Editing a Minibinder Against a DUF3795 Protein

The binder covers a largely nonpolar patch on a DUF3795 domain-containing protein from Methanomicrobiales. Helices and loops of the target contribute aromatic rings, valines and a leucine to this surface, alongside a polar group of arginine, glutamine and histidine. All structures and outcomes here are inferred from computed predictions rather than measured.

Target sequence: MCMEEQMYDDNKVTRSEDIRACCGFHCSQCPAYIGNIKSEEDRNRVSETWHKIYGLEIPAEAIRCDGCLKPDSENPFRIGGDCGMRNCVQDRKIAHCGECNEFPCDRIEQHMASVESVAPGCRDTLTPDEFKDFIEPYLCREFMKMT

Starting binder sequence: SMEEVEEIRDEILEIKKRNGGFEFHDKMFFRAKLNLVIKAAEKAGASEEAVEKLKKEVKKVVKIMQ

The binder has 66 residues in three helices and meets the target mainly through helix 2, with help from helix 1 and the loop between them. Each mutant is compared with the working design, the best sequence so far, which is at first the starting binder.

1. The first mutant has asparagine in place of Glu23, histidine in place of Asn35 and methionine in place of Leu36. From its loop, Glu23 touches target Cys83, hydrogen-bonds to the Gly84 backbone and forms a salt bridge with Arg107. On helix 2, Asn35 grazes target residues Lys52 to Gly55, and Leu36 rests on target Val118 and Gly121. Built from the working design, this mutant is predicted to be much the weaker binder and is dropped. Met36 keeps leucine's partners, but Asn23 retains neither polar bond. Its shorter, neutral side chain may be responsible, although the edits cannot be separated.

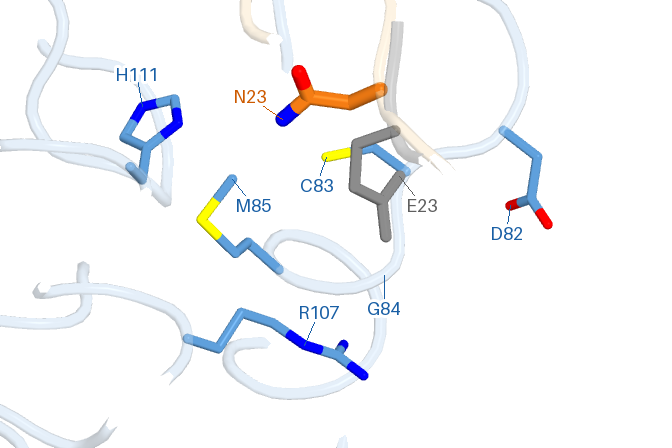
Asparagine (orange) in place of Glu23 (gray), with target residues including Cys83, Gly84 and Arg107 in blue. The close-ups each come from a single predicted structure, whose polar contacts are dashed; the description keeps to bonds found in a majority of the models.

2. This mutant has serine in place of Glu23, glutamate in place of Asp26 and asparagine in place of Ala44. On helix 2, Asp26 hydrogen-bonds to target Gln110, while Ala44 lies outside the interface. The expectation is that these edits leave binding about unchanged, and none is kept. Ser23 only brushes target Arg107, but Glu26 takes over the salt bridge, which may offset the loss.

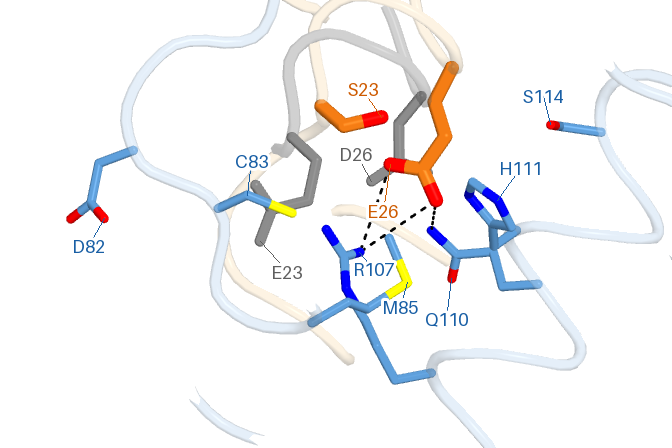
Serine in place of Glu23 and glutamate in place of Asp26, near target Cys83, Arg107 and Gln110.

3. The edits are arginine in place of Glu3, a helix 1 residue outside the interface, and leucine in place of Asn35, which skims the region around target Tyr54. Predicted affinity stands above that of the working design, and both edits are carried forward. Arg3 finds no partner, but Leu35 settles against target Tyr54. Covering that ring with a nonpolar side chain plausibly outweighs the contacts lost elsewhere, including the Glu23 salt bridge, though Arg3 may also contribute.

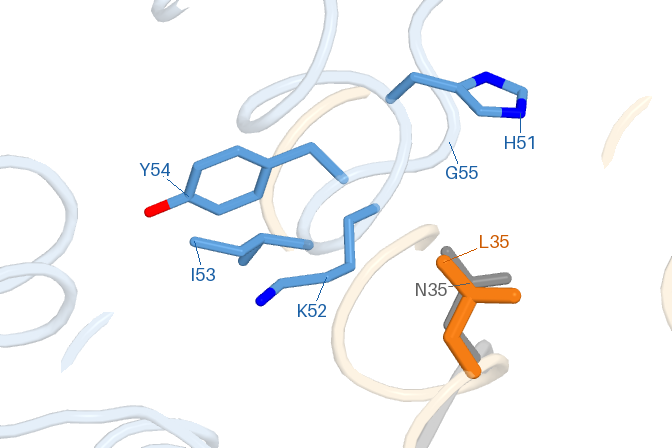
Leucine in place of Asn35, beside target residues His51 to Gly55.

4. This mutant puts leucine in place of Phe29 and valine in place of Leu36. Phe29, on helix 2, nestles among target Phe25, Tyr54, Ser114, Val115 and Tyr138; Leu36 covers target Val118 and Gly121. Think of the pair as a large downgrade to predicted binding; neither edit is kept. Leu29 holds only target Ser114 and Val115, and Val36 scarcely reaches the surface. The smaller side chains probably leave nonpolar space unfilled.

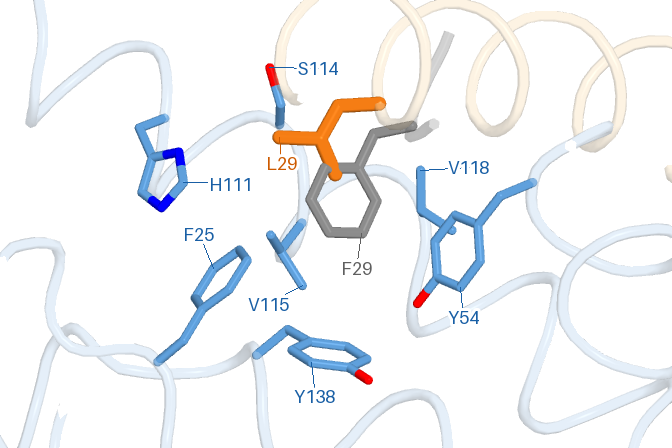
Leucine in place of Phe29, among target Phe25, Tyr54, Ser114, Val115 and Tyr138.

5. Next come valine in place of Ile15, arginine in place of Glu57 and glutamate in place of Lys63. Ile15, on helix 1, leans on target Gln110; the others sit on helix 3, clear of the target. The computed consequence for complex formation is a gain, and this becomes the working design. Val15 touches the same glutamine and the new charges find no target partner, so the contacts do not explain the improvement.

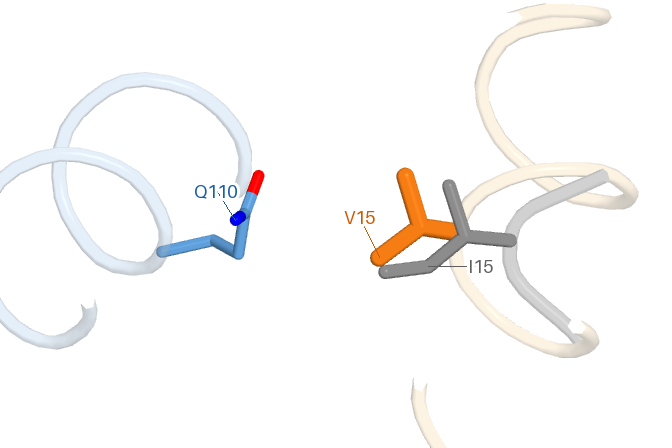
Valine in place of Ile15, beside target Gln110.

6. This mutant has isoleucine in place of Val15, glutamate in place of Asp26 and serine in place of Ala40. Val15 and Asp26 both meet target Gln110, whereas Ala40, on helix 2, has no partner. Derived from the working design, it is the weaker predicted binder and is set aside. Ile15 still touches the glutamine, but Glu26 loses the hydrogen bond and, unlike in mutant 2, gains no salt bridge. That uncompensated loss may be the cost, as may the reversal at position 15.

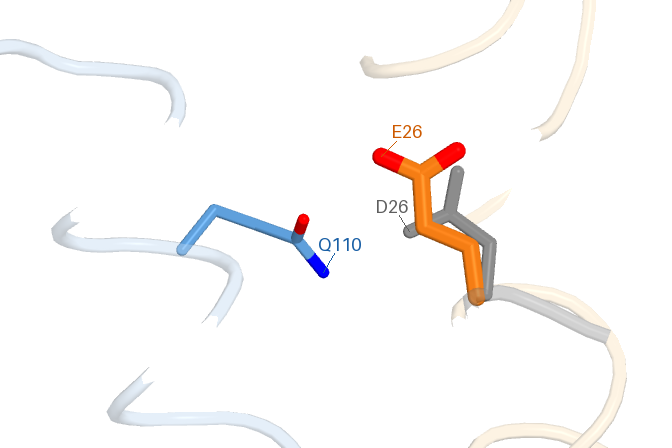
Glutamate in place of Asp26, beside target Gln110.

7. The edits are arginine in place of Glu7, on helix 1, and alanine in place of Val58, on helix 3. Neither original residue has a lasting target contact. The prediction is that binding stays much the same, so the working design stands. Both replacements also lie off the interface, which probably explains the indifference.

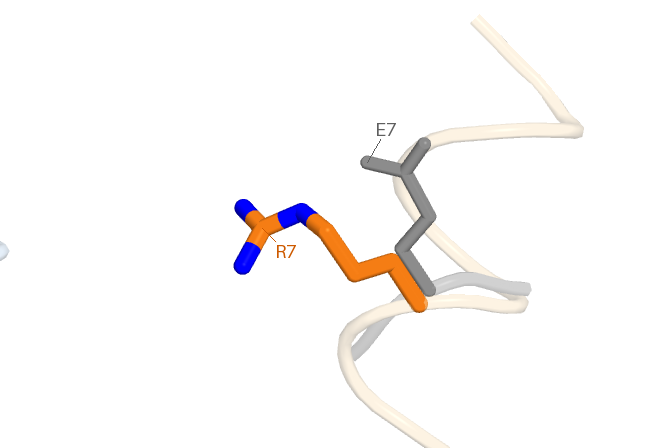
Arginine in place of Glu7, with no target residue close enough to show.

8. Binder helix 3 receives arginine in place of Lys53 and alanine in place of Val62, both outside the interface. Modelled affinity stands roughly level with that of the working design, which is retained. Neither new residue engages the target. Elsewhere, binder Leu36 gains target Cys122 and binder Arg31 loses a hydrogen bond to the target's Gly55 backbone, apparently with little net effect.

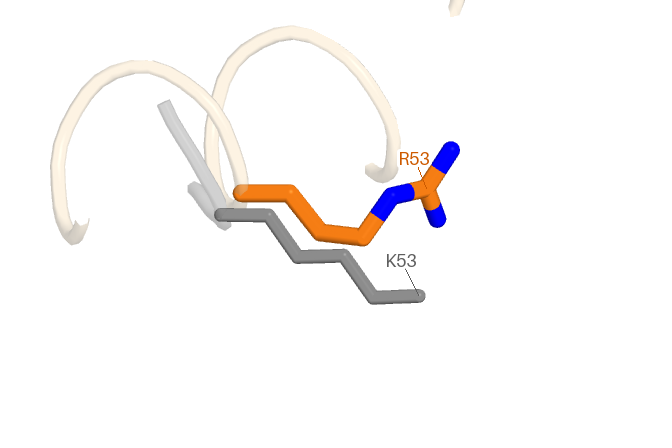
Arginine in place of Lys53, with no target residue nearby.

9. This mutant has valine in place of Glu23, glutamine in place of Phe24 and tyrosine in place of Leu36. In the current working design, Glu23 bonds to both Gly84 and Arg107 of the target. Phe24, at the start of helix 2, lies against target Leu56, Ile58 and Gly80, and Leu36 against target Val118 and Gly121. Regard the set as a severe downgrade to expected binding; it is discarded. No reliable bound arrangement emerges, so new contacts cannot be described. Disturbing several separate footholds together may be too much.

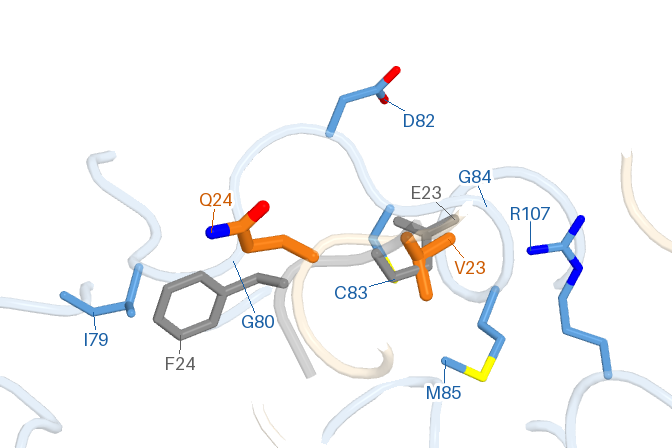
Glutamine in place of Phe24 and valine in place of Glu23, near target Ile79, Gly80, Cys83 and Arg107.

10. Arginine in place of Glu7 and alanine in place of Val58 return, now with arginine in place of Lys43 on helix 2. None of the original residues holds the target steadily. For complex formation, the predicted consequence is no real difference, and the edits are not adopted. Arg43 just grazes target Thr125, presumably too lightly to matter.

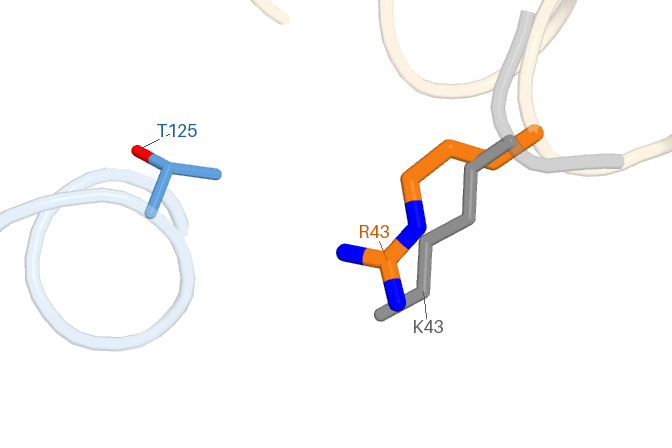
Arginine in place of Lys43, near target Thr125.

11. The edits are aspartate in place of Asn19 and isoleucine in place of Leu54. Asn19, on helix 1, brushes target Arg107 and Gln110; binder Leu54, on helix 3, is off the interface. Made from the working design, this mutant is predicted to bind neither more nor less strongly and is not kept. Asp19 forms no salt bridge with target Arg107, suggesting that a nearby opposite charge is not enough.

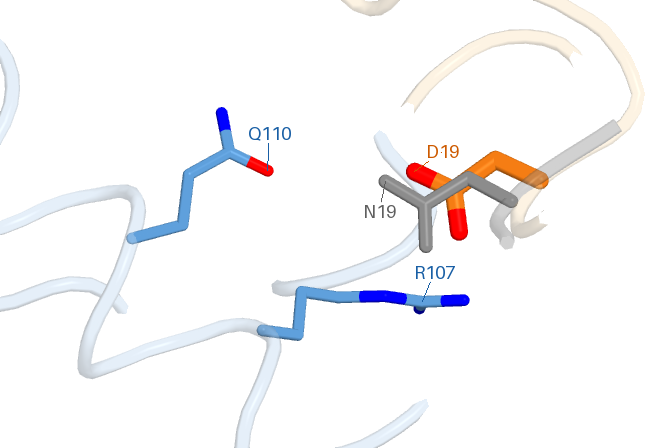
Aspartate in place of Asn19, near target Arg107 and Gln110.

12. This mutant puts valine in place of Phe29, which sits among the target's aromatic rings, and phenylalanine in place of Leu36, which lies over target Val118 and Gly121. The expectation is that the pair greatly weakens binding, and it is rejected. The binder's placement is too uncertain to assign contacts. A ring added at position 36 seemingly cannot make up for one removed at 29, and may itself fit poorly.

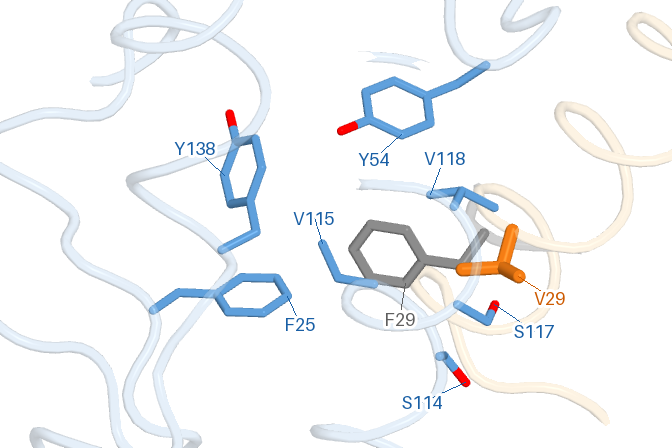
Valine in place of Phe29, among target Phe25, Tyr54, Val115 and Tyr138.

13. Valine in place of Phe29 is now paired with leucine in place of Lys33, a helix 2 residue resting on target Val118. Computed affinity stands far below that of the working design, which remains. Leu33 meets target Ser117 and Val118, while Val29 touches target Ser114, Val115 and Val118 but none of the aromatic rings. Binder Leu35 also slips off target Tyr54. As in mutant 4, lost aromatic packing is a likely cause.

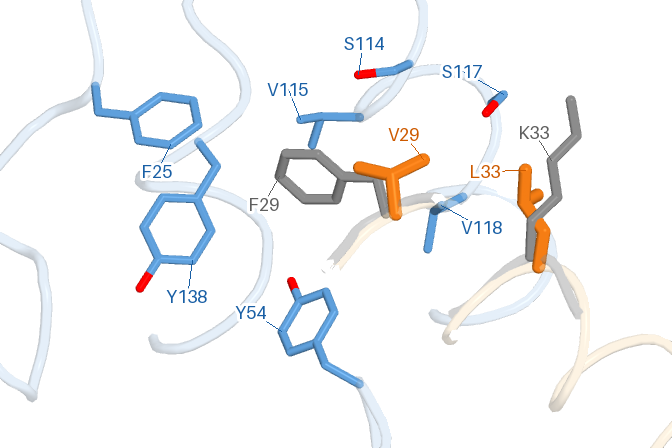
Valine in place of Phe29 and leucine in place of Lys33, near target Tyr54, Ser117, Val118 and Tyr138.

14. The edits are tyrosine in place of Glu23, the partner of target Arg107, and methionine in place of Leu35, which covers target Tyr54. Think of them as a downgrade to modelled binding; neither is kept. Tyr23 preserves the hydrogen bond to target Gly84 but cannot form a salt bridge, and Met35 only skims the target. Binder His25 also loses its hydrogen bond to target His111. Any of these losses could contribute.

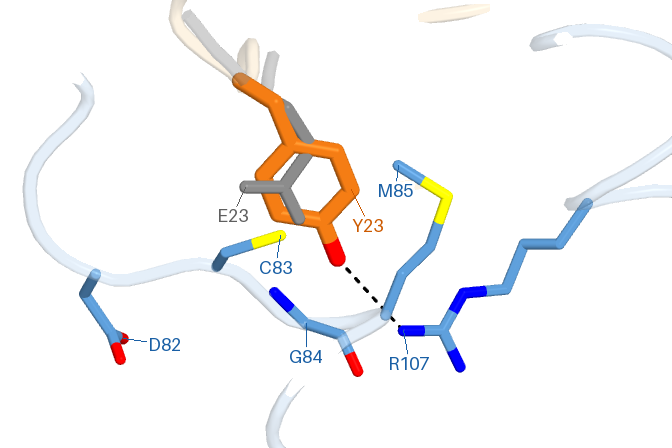
Tyrosine in place of Glu23, near target Cys83, Gly84 and Arg107.

15. Helix 2 receives phenylalanine in place of Met28, which lies on target Tyr54 and Leu56, and tryptophan in place of Phe29, in the target's aromatic cluster. The predicted consequence for complex formation is a large loss, and the working design stays. Both new rings keep the old partners, and Phe28 adds target Trp50. However, binder Phe24 leaves target Leu56 and binder Leu36 leaves target Val118. The extra bulk may shift the helix, so added contacts need not mean a better fit.

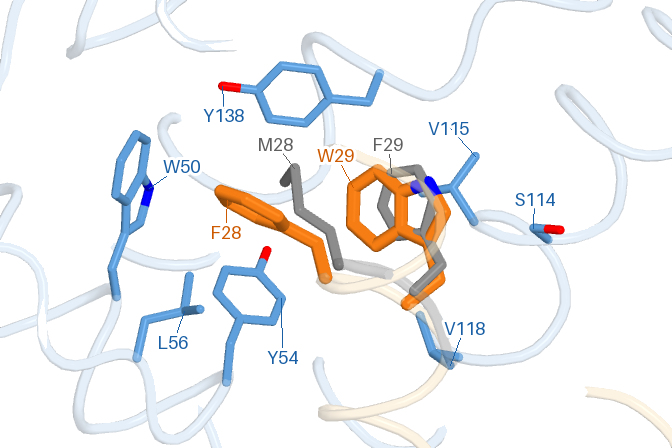
Tryptophan in place of Phe29 and phenylalanine in place of Met28, near target Trp50, Tyr54, Leu56 and Tyr138.

16. This mutant has isoleucine in place of Glu23, leucine in place of Met28 and isoleucine in place of Leu36. The old residues' target partners include Arg107, Tyr54 and Val118, respectively. Built from the working design, it is by far the weaker predicted binder and is dropped. Leu28 keeps methionine's contacts, but Ile23 makes no polar bonds and Ile36 loses target Val118. Binder His25 and Phe29 also part from target His111 and Tyr54, respectively, suggesting that the disturbance spreads along the interface.

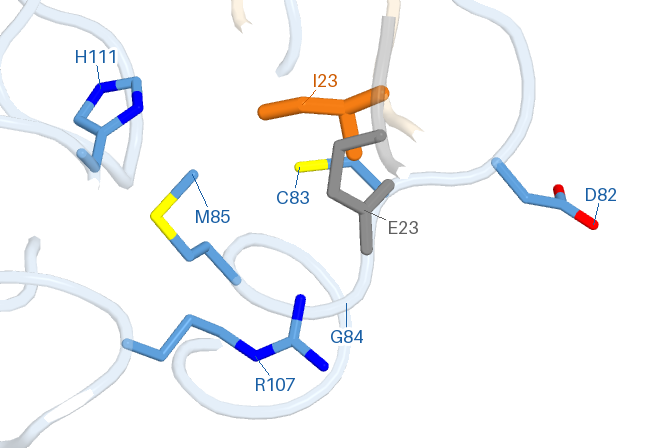
Isoleucine in place of Glu23, near target Cys83, Gly84, Arg107 and His111.

17. The edits are methionine in place of Glu23, tyrosine in place of Phe24 and tyrosine in place of Arg31. Glu23 bonds to target Gly84 and Arg107, Phe24 meets target Leu56, Ile58 and Gly80, and Arg31, on helix 2, holds target Tyr54 and the Gly55 backbone. The prediction is that these edits weaken binding, and they are not kept. All the new side chains lie against the target, but the polar bonds from positions 23 and 31 vanish, as does that from binder His25. Packing alone seems not to replace them.

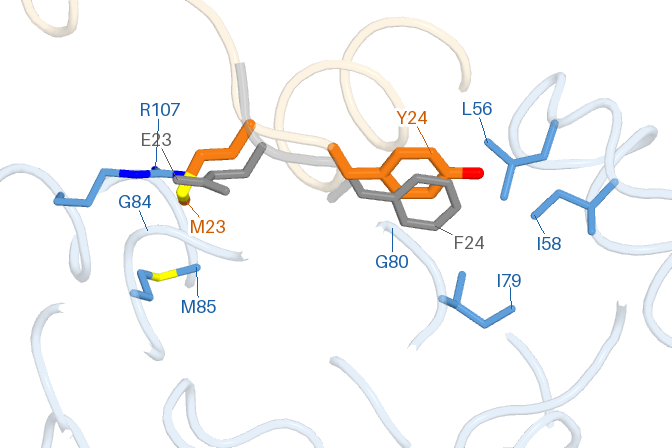
Tyrosine in place of Phe24 and methionine in place of Glu23, near target Leu56, Ile79, Gly80 and Arg107.

The best design overall is mutant 5, which carries Arg3, Val15, Leu35, Arg57 and Glu63. It is predicted to bind far better than the starting design, with a confidently modelled interface.

Final binder sequence: SMREVEEIRDEILEVKKRNGGFEFHDKMFFRAKLLLVIKAAEKAGASEEAVEKLKKRVKKVVEIMQ

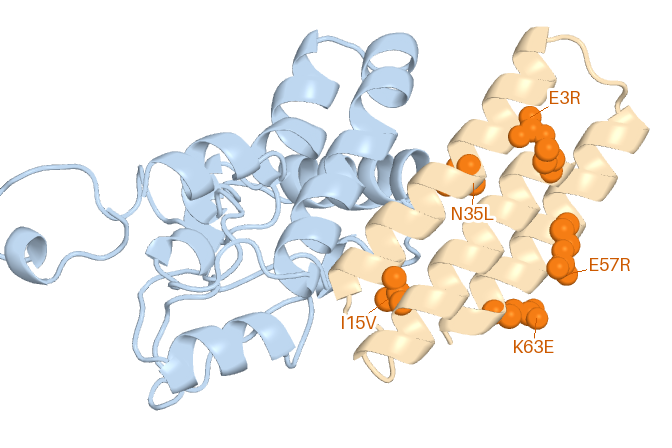
The final complex, with the target in pale blue, the binder in pale orange and the side chains that differ from the start as orange spheres.

The predictions favor a binder whose second helix lays closely fitted nonpolar side chains across the target. Phenylalanine suits position 29, among target Phe25, Tyr54 and Tyr138: every mutant with a smaller or larger residue there fares far worse, although each carries another edit. Around it, binder Phe24 and Met28 cover target Leu56, Leu35 covers target Tyr54, and Leu36 covers target Val118 and Gly121.

They also favor keeping the polar links: Glu23 to target Gly84 and Arg107, His25 to target His111, Asp26 to target Gln110, and Arg31 to the target's Gly55 backbone. Replacing Glu23 is tolerated only in the mutant where another acidic residue reaches target Arg107. Valine at position 15 accompanies a gain but is never tested alone, and edits confined to positions off the interface change little. The changes to avoid are resizing Phe29, crowding position 28, reshaping Leu36 and trading polar bonds for packing alone.